Mutating a nanobody against a bacterial toxin

A glutamate stands out on this bacterial toxin, a charged side chain set between an isoleucine and a valine on a strand. That strand and a nearby helix form much of the site, offering a nanobody backbone groups for hydrogen bonding and hydrophobic side chains to cover. All structures and outcomes here are computed, so every statement about binding is a prediction from a modeled interface, with no measurement behind it.

Target sequence: MAVKILDSAKKHGIHEKDIIYVIEHAIEVIEIAENPQKLLYIGFDRSLRTLEVITVLKSNEEEIVIHAMKATKKVIKILKELQNG

Starting nanobody: QVQLVESGGGLVQAGGTLKLSCAASGSISSMSSLAWYRQAPGKQRELVASIIGSSKTRYADSVKGRFTISKDNAENTLYLRMNSLKPEDTAVYYCKASRLRDGTYSIYWGQGTQVTVSS

Predicted complex (target, then binder):
């Protein structure tokens, strides 16, 4: 299923191809909000940067990328718990 | 504290079907992610399938079209229906639940159930 990427989601300089790669190969995907549903994707891009990508998943299953950046300290902490758990 | 217990594994011939269950001691409806992982001898544990929140599902490419993840919130049980089994599906299958709540990320793992697929 194709995702739509807002221009504002690219403001931190993460290329569209890296965003798509992380969505497809995420280490963890977590629901972070409801109504509308928001999903947090955590993973590595092909350059092994740790990225966080946030989408809105609409009721019609359209998925829109609203945010993408290098992972924050909070997200890196989640990854460490995943690797140690 | 949530405990997860897998069942439904066993020995099956290639082409066969199994349904795994994962019973939780607490509510699964509050989990941010529910998943099945597997680990074959000498290999790293890998994601098989997950449910994120209420409805988003993800599958490993190797199982797409053959495996189906589902849940029953009322019974606090996660399922994996495995069709068209192949010898390479032989592994210990683990149930995982994770929750992100008030900035705290918690992970729960089951002890695993063995699936063996003979040729």
């Amino acid at each position: 299923m194709a995702v739509k990427i807002l221009d504002s989601a690219k403001k931190h300089g993460i290329h569209e191809k890296d965003i798509i790669y992380v969505i497809e190969h995420a280490i963890e995907v977590i629901e972070i909000a409801e109504n509308p549903q928001k999903l947090l994707y955590i993973g590595f891009d092909r350059s092994l940067r740790t990225l966080e990508v946030i989408t809105v998943l609409k009721s019609n299953e359209e998925e829109i990328v609203i945010h993408a950046m290098k992972a924050t300290k909070k997200v890196i902490k989640i990854l460490k718990e995943l690797q140690n758990g | 504290q949530v405990q997860l217990v897998e069942s439904g594994g066993g020995l099956v011939q290639a082409g066969g079907t199994l349904k795994l269950s994962c019973a939780a001691s607490g509510s699964i409806s509050s989990m941010s992610s529910l998943a099945w992982y597997r680990q074959a001898p000498g290999k790293q544990r890998e994601l098989v399938a997950s449910i994120i929140g209420s409805s988003k599902t993800r599958y490993a490419d190797s199982v797409k079209g053959r495996f189906t993840i589902s849940k029953d919130n009322a019974e606090n049980t996660l399922y994996l229906r495995m069709n068209s089994l192949k010898p390479e599906d032989t592994a210990v299958y683990y149930c995982k639940a994770s929750r992100l709540r008030d900035g705290t990320y918690s992970i729960y793992w089951g002890q695993g159930t063995q699936v063996t697929v003979s040729s």

Numbering runs sequentially along each chain and follows no antibody scheme. At the start, the binder's CDR3 loop surrounds target Glu28 with Lys96, Ser98 and Tyr105, while its Tyr105 and Ile107 lie against the helix at target Glu81 and Leu82. In CDR1, Ser32 pairs with the backbone of target Glu31. In CDR2, Ile52 covers the strand and Lys56 forms a salt bridge with target Glu63. All mutations are in the binder, and each mutant is built on the running best and compared with it.

Mutant 1. Arg99Tyr/Ile107Pro is predicted to be helpful and becomes the running best. Position 99 has no lasting contact before or after, and proline rests on target Glu81 and Leu82 as isoleucine did. The gains lie elsewhere: binder Ser33 and Tyr37 now hydrogen-bond to the backbone of target Val29 and Ile27, respectively. Proline restricts the backbone and may settle the loop, but the two mutations' effects cannot be separated.

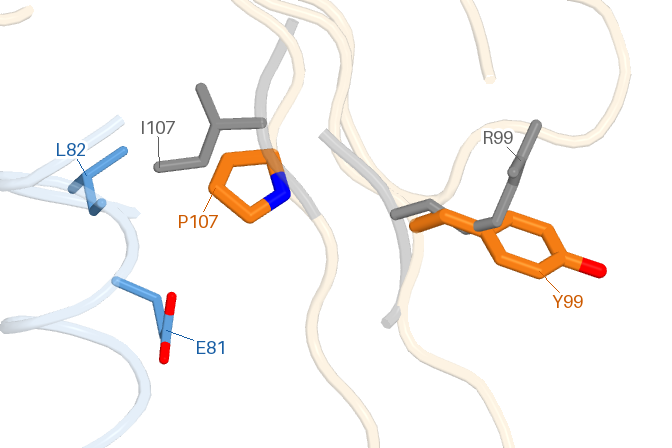
Ile107Pro and Arg99Tyr with target Glu81 and Leu82, showing old side chains in gray, new ones in orange and target residues in blue. Dashes in these pictures mark polar contacts in a single prediction; the text follows the consensus of the predictions, so the two can differ.

Mutant 2. Ser54Tyr/Tyr105Phe is strongly disfavored by the calculation, which finds no reliable way to seat the binder. Ser54 only grazed target Glu31, and tyrosine adds considerable bulk there. Tyr105 hydrogen-bonded to target Glu28 while covering Ile30, Ile78, Glu81 and Leu82; phenylalanine keeps the ring but lacks the hydroxyl. Either change could be responsible.

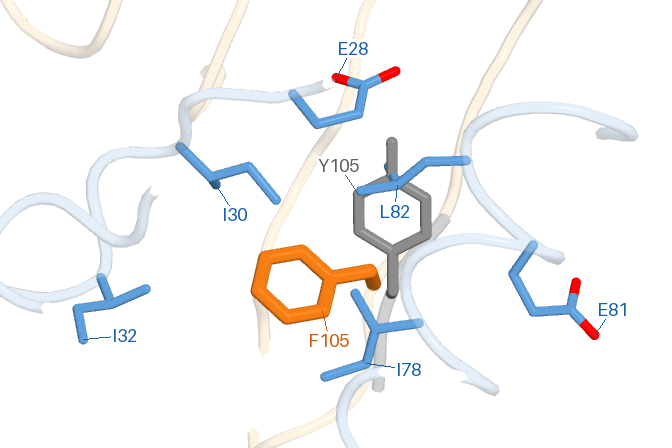
Tyr105Phe with target Glu28, Ile30, Ile32, Ile78, Glu81 and Leu82.

Mutant 3. Ser33Thr/Tyr105Ile is predicted to be very harmful, leaving the binder's placement uncertain. Ser33 sat against target Ile30 and bonded to the Val29 backbone, where threonine's extra methyl may not fit. Isoleucine at 105 is hydrophobic, but offers target Glu28 no hydrogen bond.

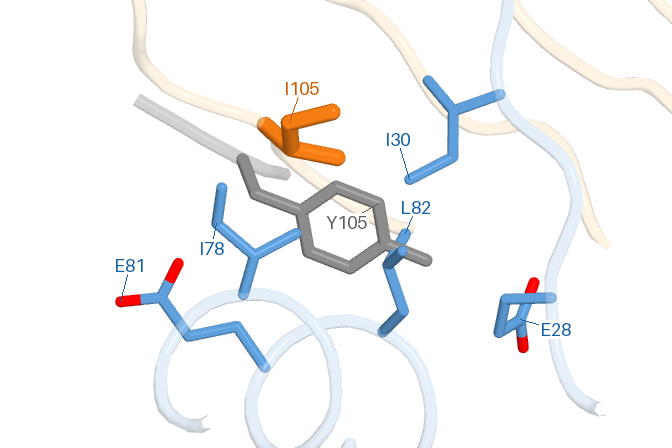
Tyr105Ile with target Glu28, Ile30, Ile78, Glu81 and Leu82.

Mutant 4. The calculation heavily disfavors Ser32Asn/Pro107Ile and yields no dependable complex. Ser32 bound target Glu31 through its backbone, which asparagine could also do, and isoleucine already lay against target Glu81 and Leu82 in the starting design. The known contacts do not explain the loss.

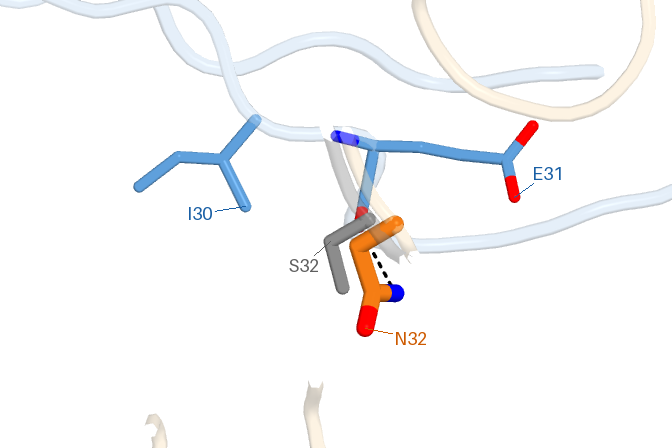
Ser32Asn with target Ile30 and Glu31.

Mutant 5. Ser32Leu/Arg58Lys is predicted to do great harm, and no trustworthy binding arrangement emerges. Arg58 hydrogen-bonded to the backbone of target Ile23 and Glu24 and lay against Val29 and Tyr41. Lysine keeps the charge but lacks the broad guanidinium group that can span neighboring carbonyls. Leucine, meanwhile, adds hydrophobic bulk beside the backbone pairing with target Glu31.

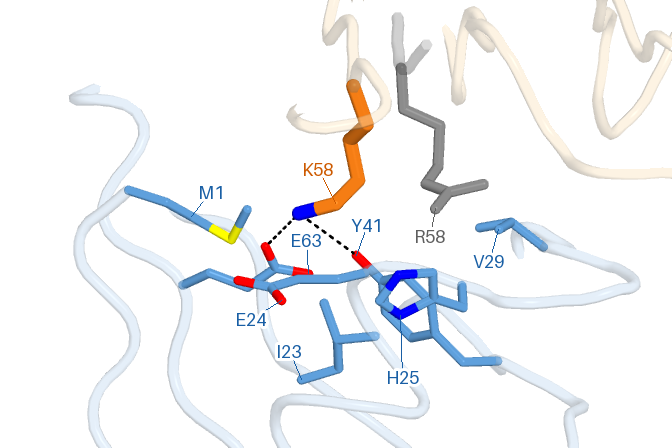
Arg58Lys with target Ile23, Glu24, Val29, Tyr41 and nearby residues.

Mutant 6. Arg58Pro/Tyr105Asp is sharply disfavored, and the binder cannot be placed with confidence. Proline cannot supply the side-chain hydrogen bonds of Arg58 and may distort the binder's own strand. Aspartate replaces a ring that covered hydrophobic surface with a negative charge, which target Glu28 and Glu81 would probably repel.

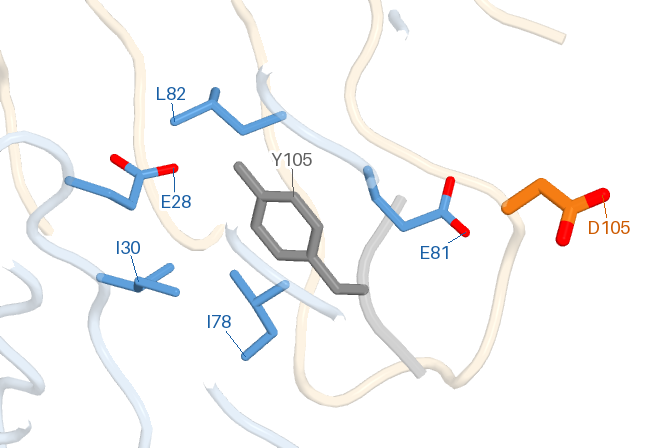
Tyr105Asp, overlaid on the earlier design's pose, with target Glu28, Ile30, Ile78, Glu81 and Leu82.

Mutant 7. Ser33Val/Ile52Leu is predicted to be highly harmful, with no credible docked structure. Valine lacks the hydroxyl that Ser33 could offer the target Val29 backbone. Ile52 fitted against target Val29, Ile30, Glu31 and Leu39, and leucine, though the same size, branches differently. Position 33 may need to stay small, since threonine also appeared in a poor mutant, but neither substitution is tested alone.

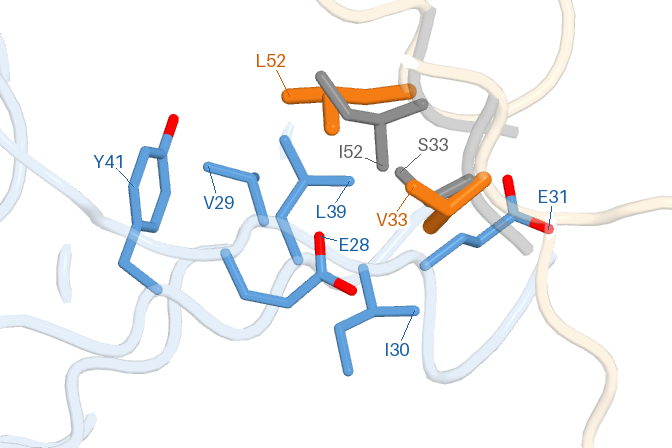
Ile52Leu and Ser33Val, overlaid on the earlier design's pose, with target Glu28 to Glu31, Leu39 and Tyr41.

Mutant 8. Ser32Asn/Tyr105Ser is favored by the calculation and becomes the running best. Asn32 keeps the backbone pairing with target Glu31 and adds a side-chain hydrogen bond to that residue's backbone. Ser105 gives up target Glu28 and Ile30 but hydrogen-bonds to the helix, at Glu81 and the Ile78 backbone. Binder Ser33 and Tyr37 lose their bonds to the strand, while Lys96 gains one to the target Leu82 backbone. Asn32 is evidently tolerable in this setting, despite mutant 4.

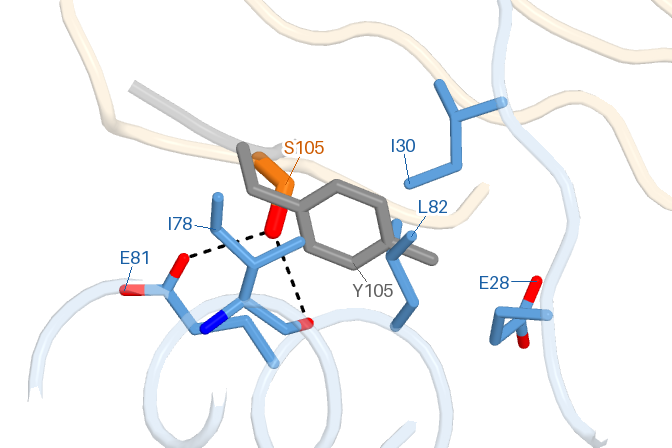
Tyr105Ser with target Glu28, Ile30, Ile78, Glu81 and Leu82.

Mutant 9. Gly53Leu/Lys56Asp is predicted to be severely harmful, and the model settles on no convincing complex. Lys56 lay along target Leu39 and Leu57 and paired with Glu63, so aspartate may turn attraction into repulsion. Gly53 just brushed target Glu31 and Gln37, where a leucine may lack room.

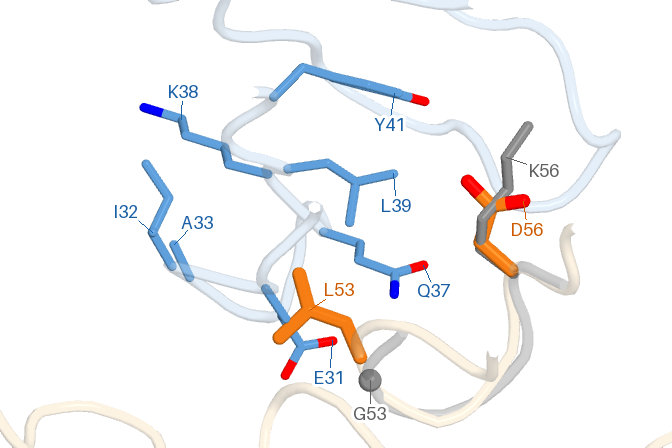
Lys56Asp and Gly53Leu, overlaid on the earlier design's pose, with target Glu31, Gln37, Leu39 and nearby residues.

Mutant 10. Tyr99Arg/Pro107Val is disfavored by the calculation. Valine still touches target Leu82 and Gly85 but loses proline's contact with Glu81, and position 99 stays clear of the target. Nearby, binder Ser105 loses its bond to the target Ile78 backbone and Ser98 leaves Leu82, suggesting that CDR3 sits less snugly on the helix.

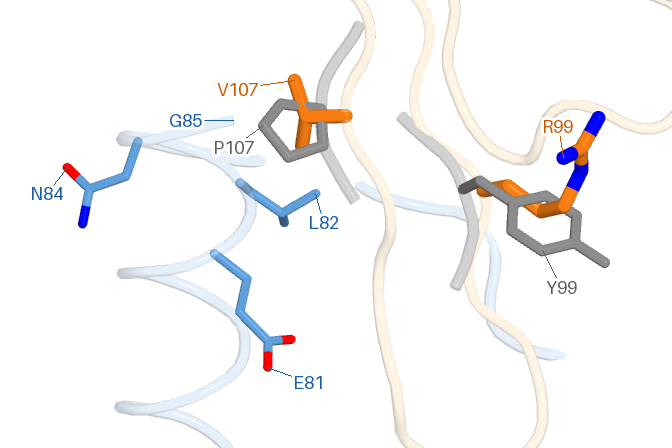
Pro107Val and Tyr99Arg with target Glu81, Leu82, Asn84 and Gly85.

Mutant 11. For Arg58His/Leu100Pro, the predicted harm is large. Histidine keeps contact with target Val29 but loses arginine's bond to the Glu24 backbone, and binder Asp61 now lies close to the like-charged Glu24. Proline gives up leucine's contact with target Ile78. Binder Asn32 also loses its backbone pairing with target Glu31, so the disruption spreads beyond the mutated positions.

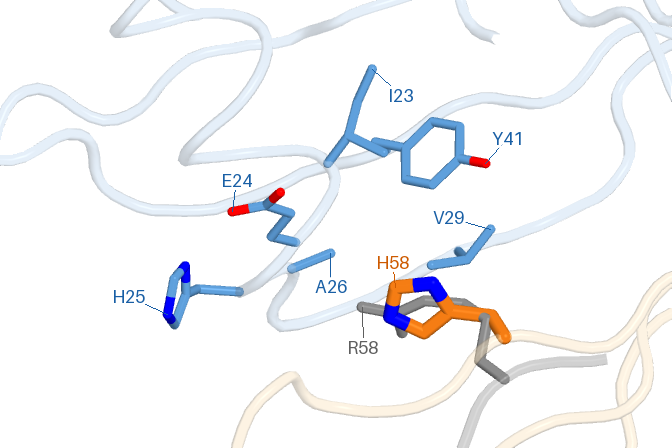
Arg58His with target Ile23 to Ala26, Val29 and Tyr41.

Mutant 12. Ser105Arg/Pro107Asp is strongly disfavored. Arg105 forms a salt bridge with target Glu28, but serine's hydrogen bonds to the helix disappear, and Asp107 keeps none of proline's contacts. The binder shifts, pulling its Ile52 off target Ile30 and Glu31 and breaking the backbone pairing of its Asn32. The new salt bridge and several new hydrogen bonds apparently do not repay these losses.

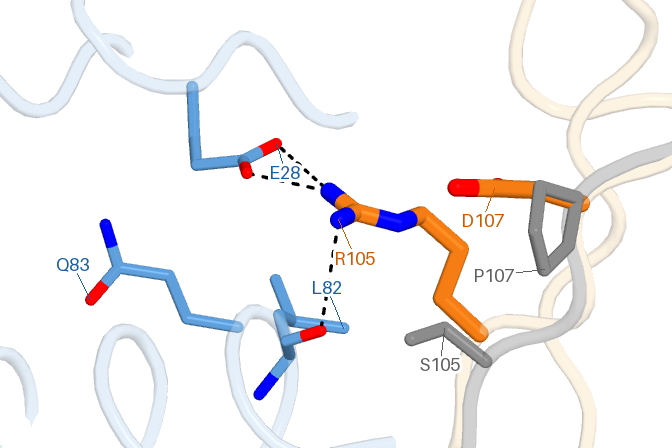
Ser105Arg and Pro107Asp, with the old binder overlaid on the new pose, beside target Glu28, Leu82 and Gln83.

Mutant 13. Ser105Leu/Pro107Leu is predicted to be very harmful and produces no reliable binding geometry. Leucines might seem natural partners for target Ile78 and Leu82, but they remove both the hydroxyl that bonded to the helix and proline's constraint on the loop. Added hydrophobic bulk seems a poor substitute here.

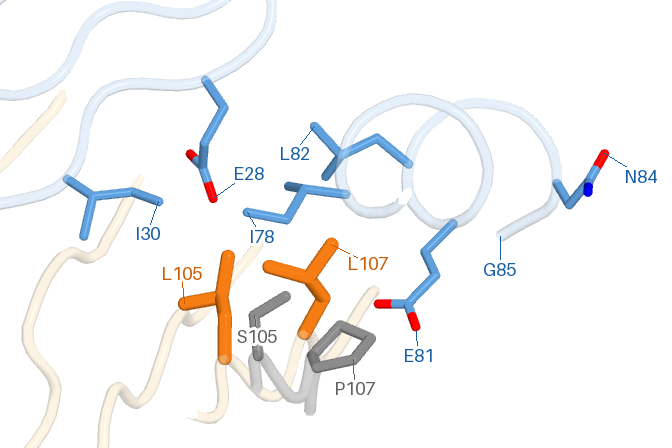
Ser105Leu and Pro107Leu with target Glu28, Ile30, Ile78, Glu81, Leu82 and nearby residues.

Mutant 14. The calculation favors Lys56Thr/Ser105Tyr, which becomes the running best. Thr56 gives up the salt bridge with target Glu63 and the contact with Leu39, keeps Leu57 and hydrogen-bonds to Gln37. The restored Tyr105 again bonds to target Glu28 and spans strand and helix. The binder shifts, its Ser33 and Tyr37 regain the strand backbone, and its Arg58 now bonds to target Tyr41 and pairs with Glu63. That handover may explain why Lys56 can be spared.

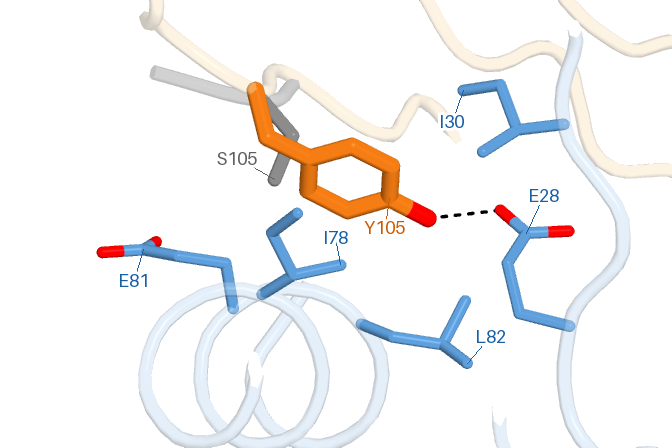
Ser105Tyr with target Glu28, Ile30, Ile78, Glu81 and Leu82.

Mutant 15. Lys96His/Tyr105Phe is predicted to be harmful. Histidine, shorter and mostly uncharged, loses the salt bridge with target Glu28 and only skims Leu82. Phenylalanine still covers target Ile30, Ile78 and Leu82, but loses Glu28 and Glu81. Both mutations take partners from Glu28, a likely cost that its new hydrogen bond with binder Tyr37 does not offset.

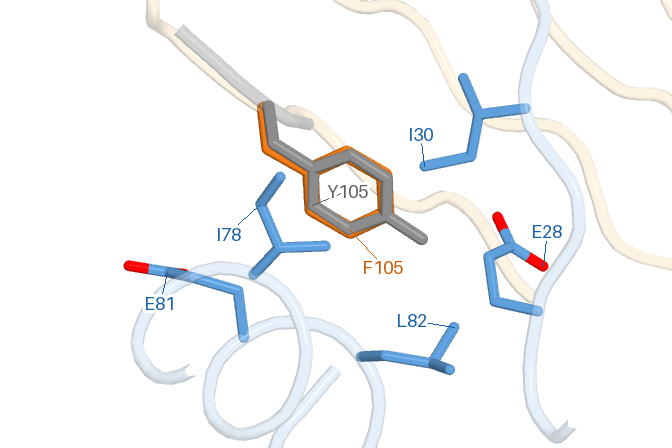
Tyr105Phe with target Glu28, Ile30, Ile78, Glu81 and Leu82.

Mutant 16. Thr56Gly/Tyr99Arg is heavily disfavored by the calculation. Glycine loses both the hydrogen bond to target Gln37 and the contact with Leu57, and may loosen CDR2. That is the visible loss, although Arg99, again without a steady contact, could contribute indirectly.

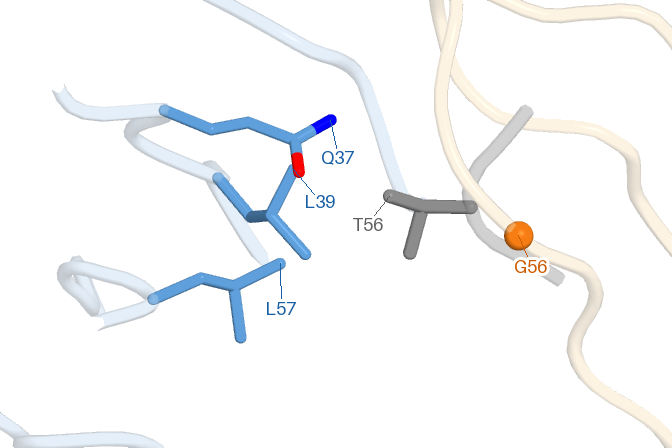
Thr56Gly with target Gln37, Leu39 and Leu57.

The best design overall is mutant 14, which differs from the start by Ser32Asn/Lys56Thr/Arg99Tyr/Ile107Pro. It is predicted to be far better than the starting nanobody, and its interface is modeled with confidence.

Final sequence: QVQLVESGGGLVQAGGTLKLSCAASGSISSMNSLAWYRQAPGKQRELVASIIGSSTTRYADSVKGRFTISKDNAENTLYLRMNSLKPEDTAVYYCKASYLRDGTYSPYWGQGTQVTVSS

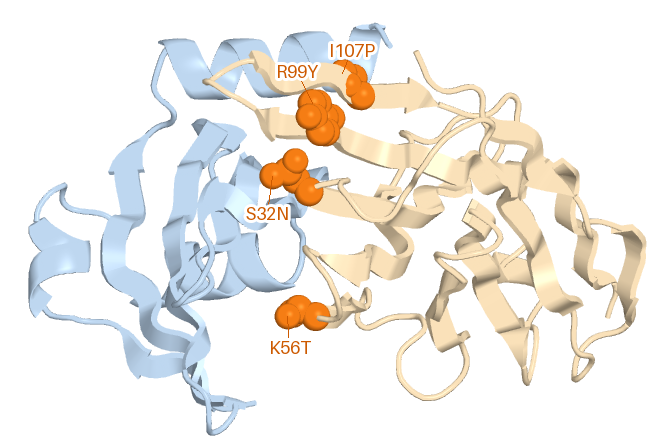
The whole final complex, with the target in pale blue, the binder in pale orange and side chains that differ from the start as orange spheres.

Because mutations come in pairs, preferences at single positions remain inferences. The predictions favor a binder that surrounds target Glu28 with a positive charge and hydroxyl groups, here Lys96, Ser98 and Tyr105. At binder position 105, tyrosine joins that hydrogen bond to hydrophobic cover of target Ile30, Ile78 and Leu82. Serine, which also has a hydroxyl, is the only alternative found in a favored mutant. Beside it, compact Pro107 suits the helix, while the contacts do not explain any preference for Tyr99.

Along the target strand from Ile27 to Glu31, the predictions favor hydrogen bonds to the backbone, from binder Asn32, Ser33 and Tyr37, with Ile52 covering the hydrophobic side chains. They also favor a small polar Thr56 toward target Gln37 and Leu57, and the long, charged Arg58 toward Tyr41 and Glu63. They argue against acidic residues at binder positions 56, 105 and 107, extra bulk at 33, 53 and 54, purely hydrophobic side chains at 105, glycine at 56, and replacing Arg58 or Lys96.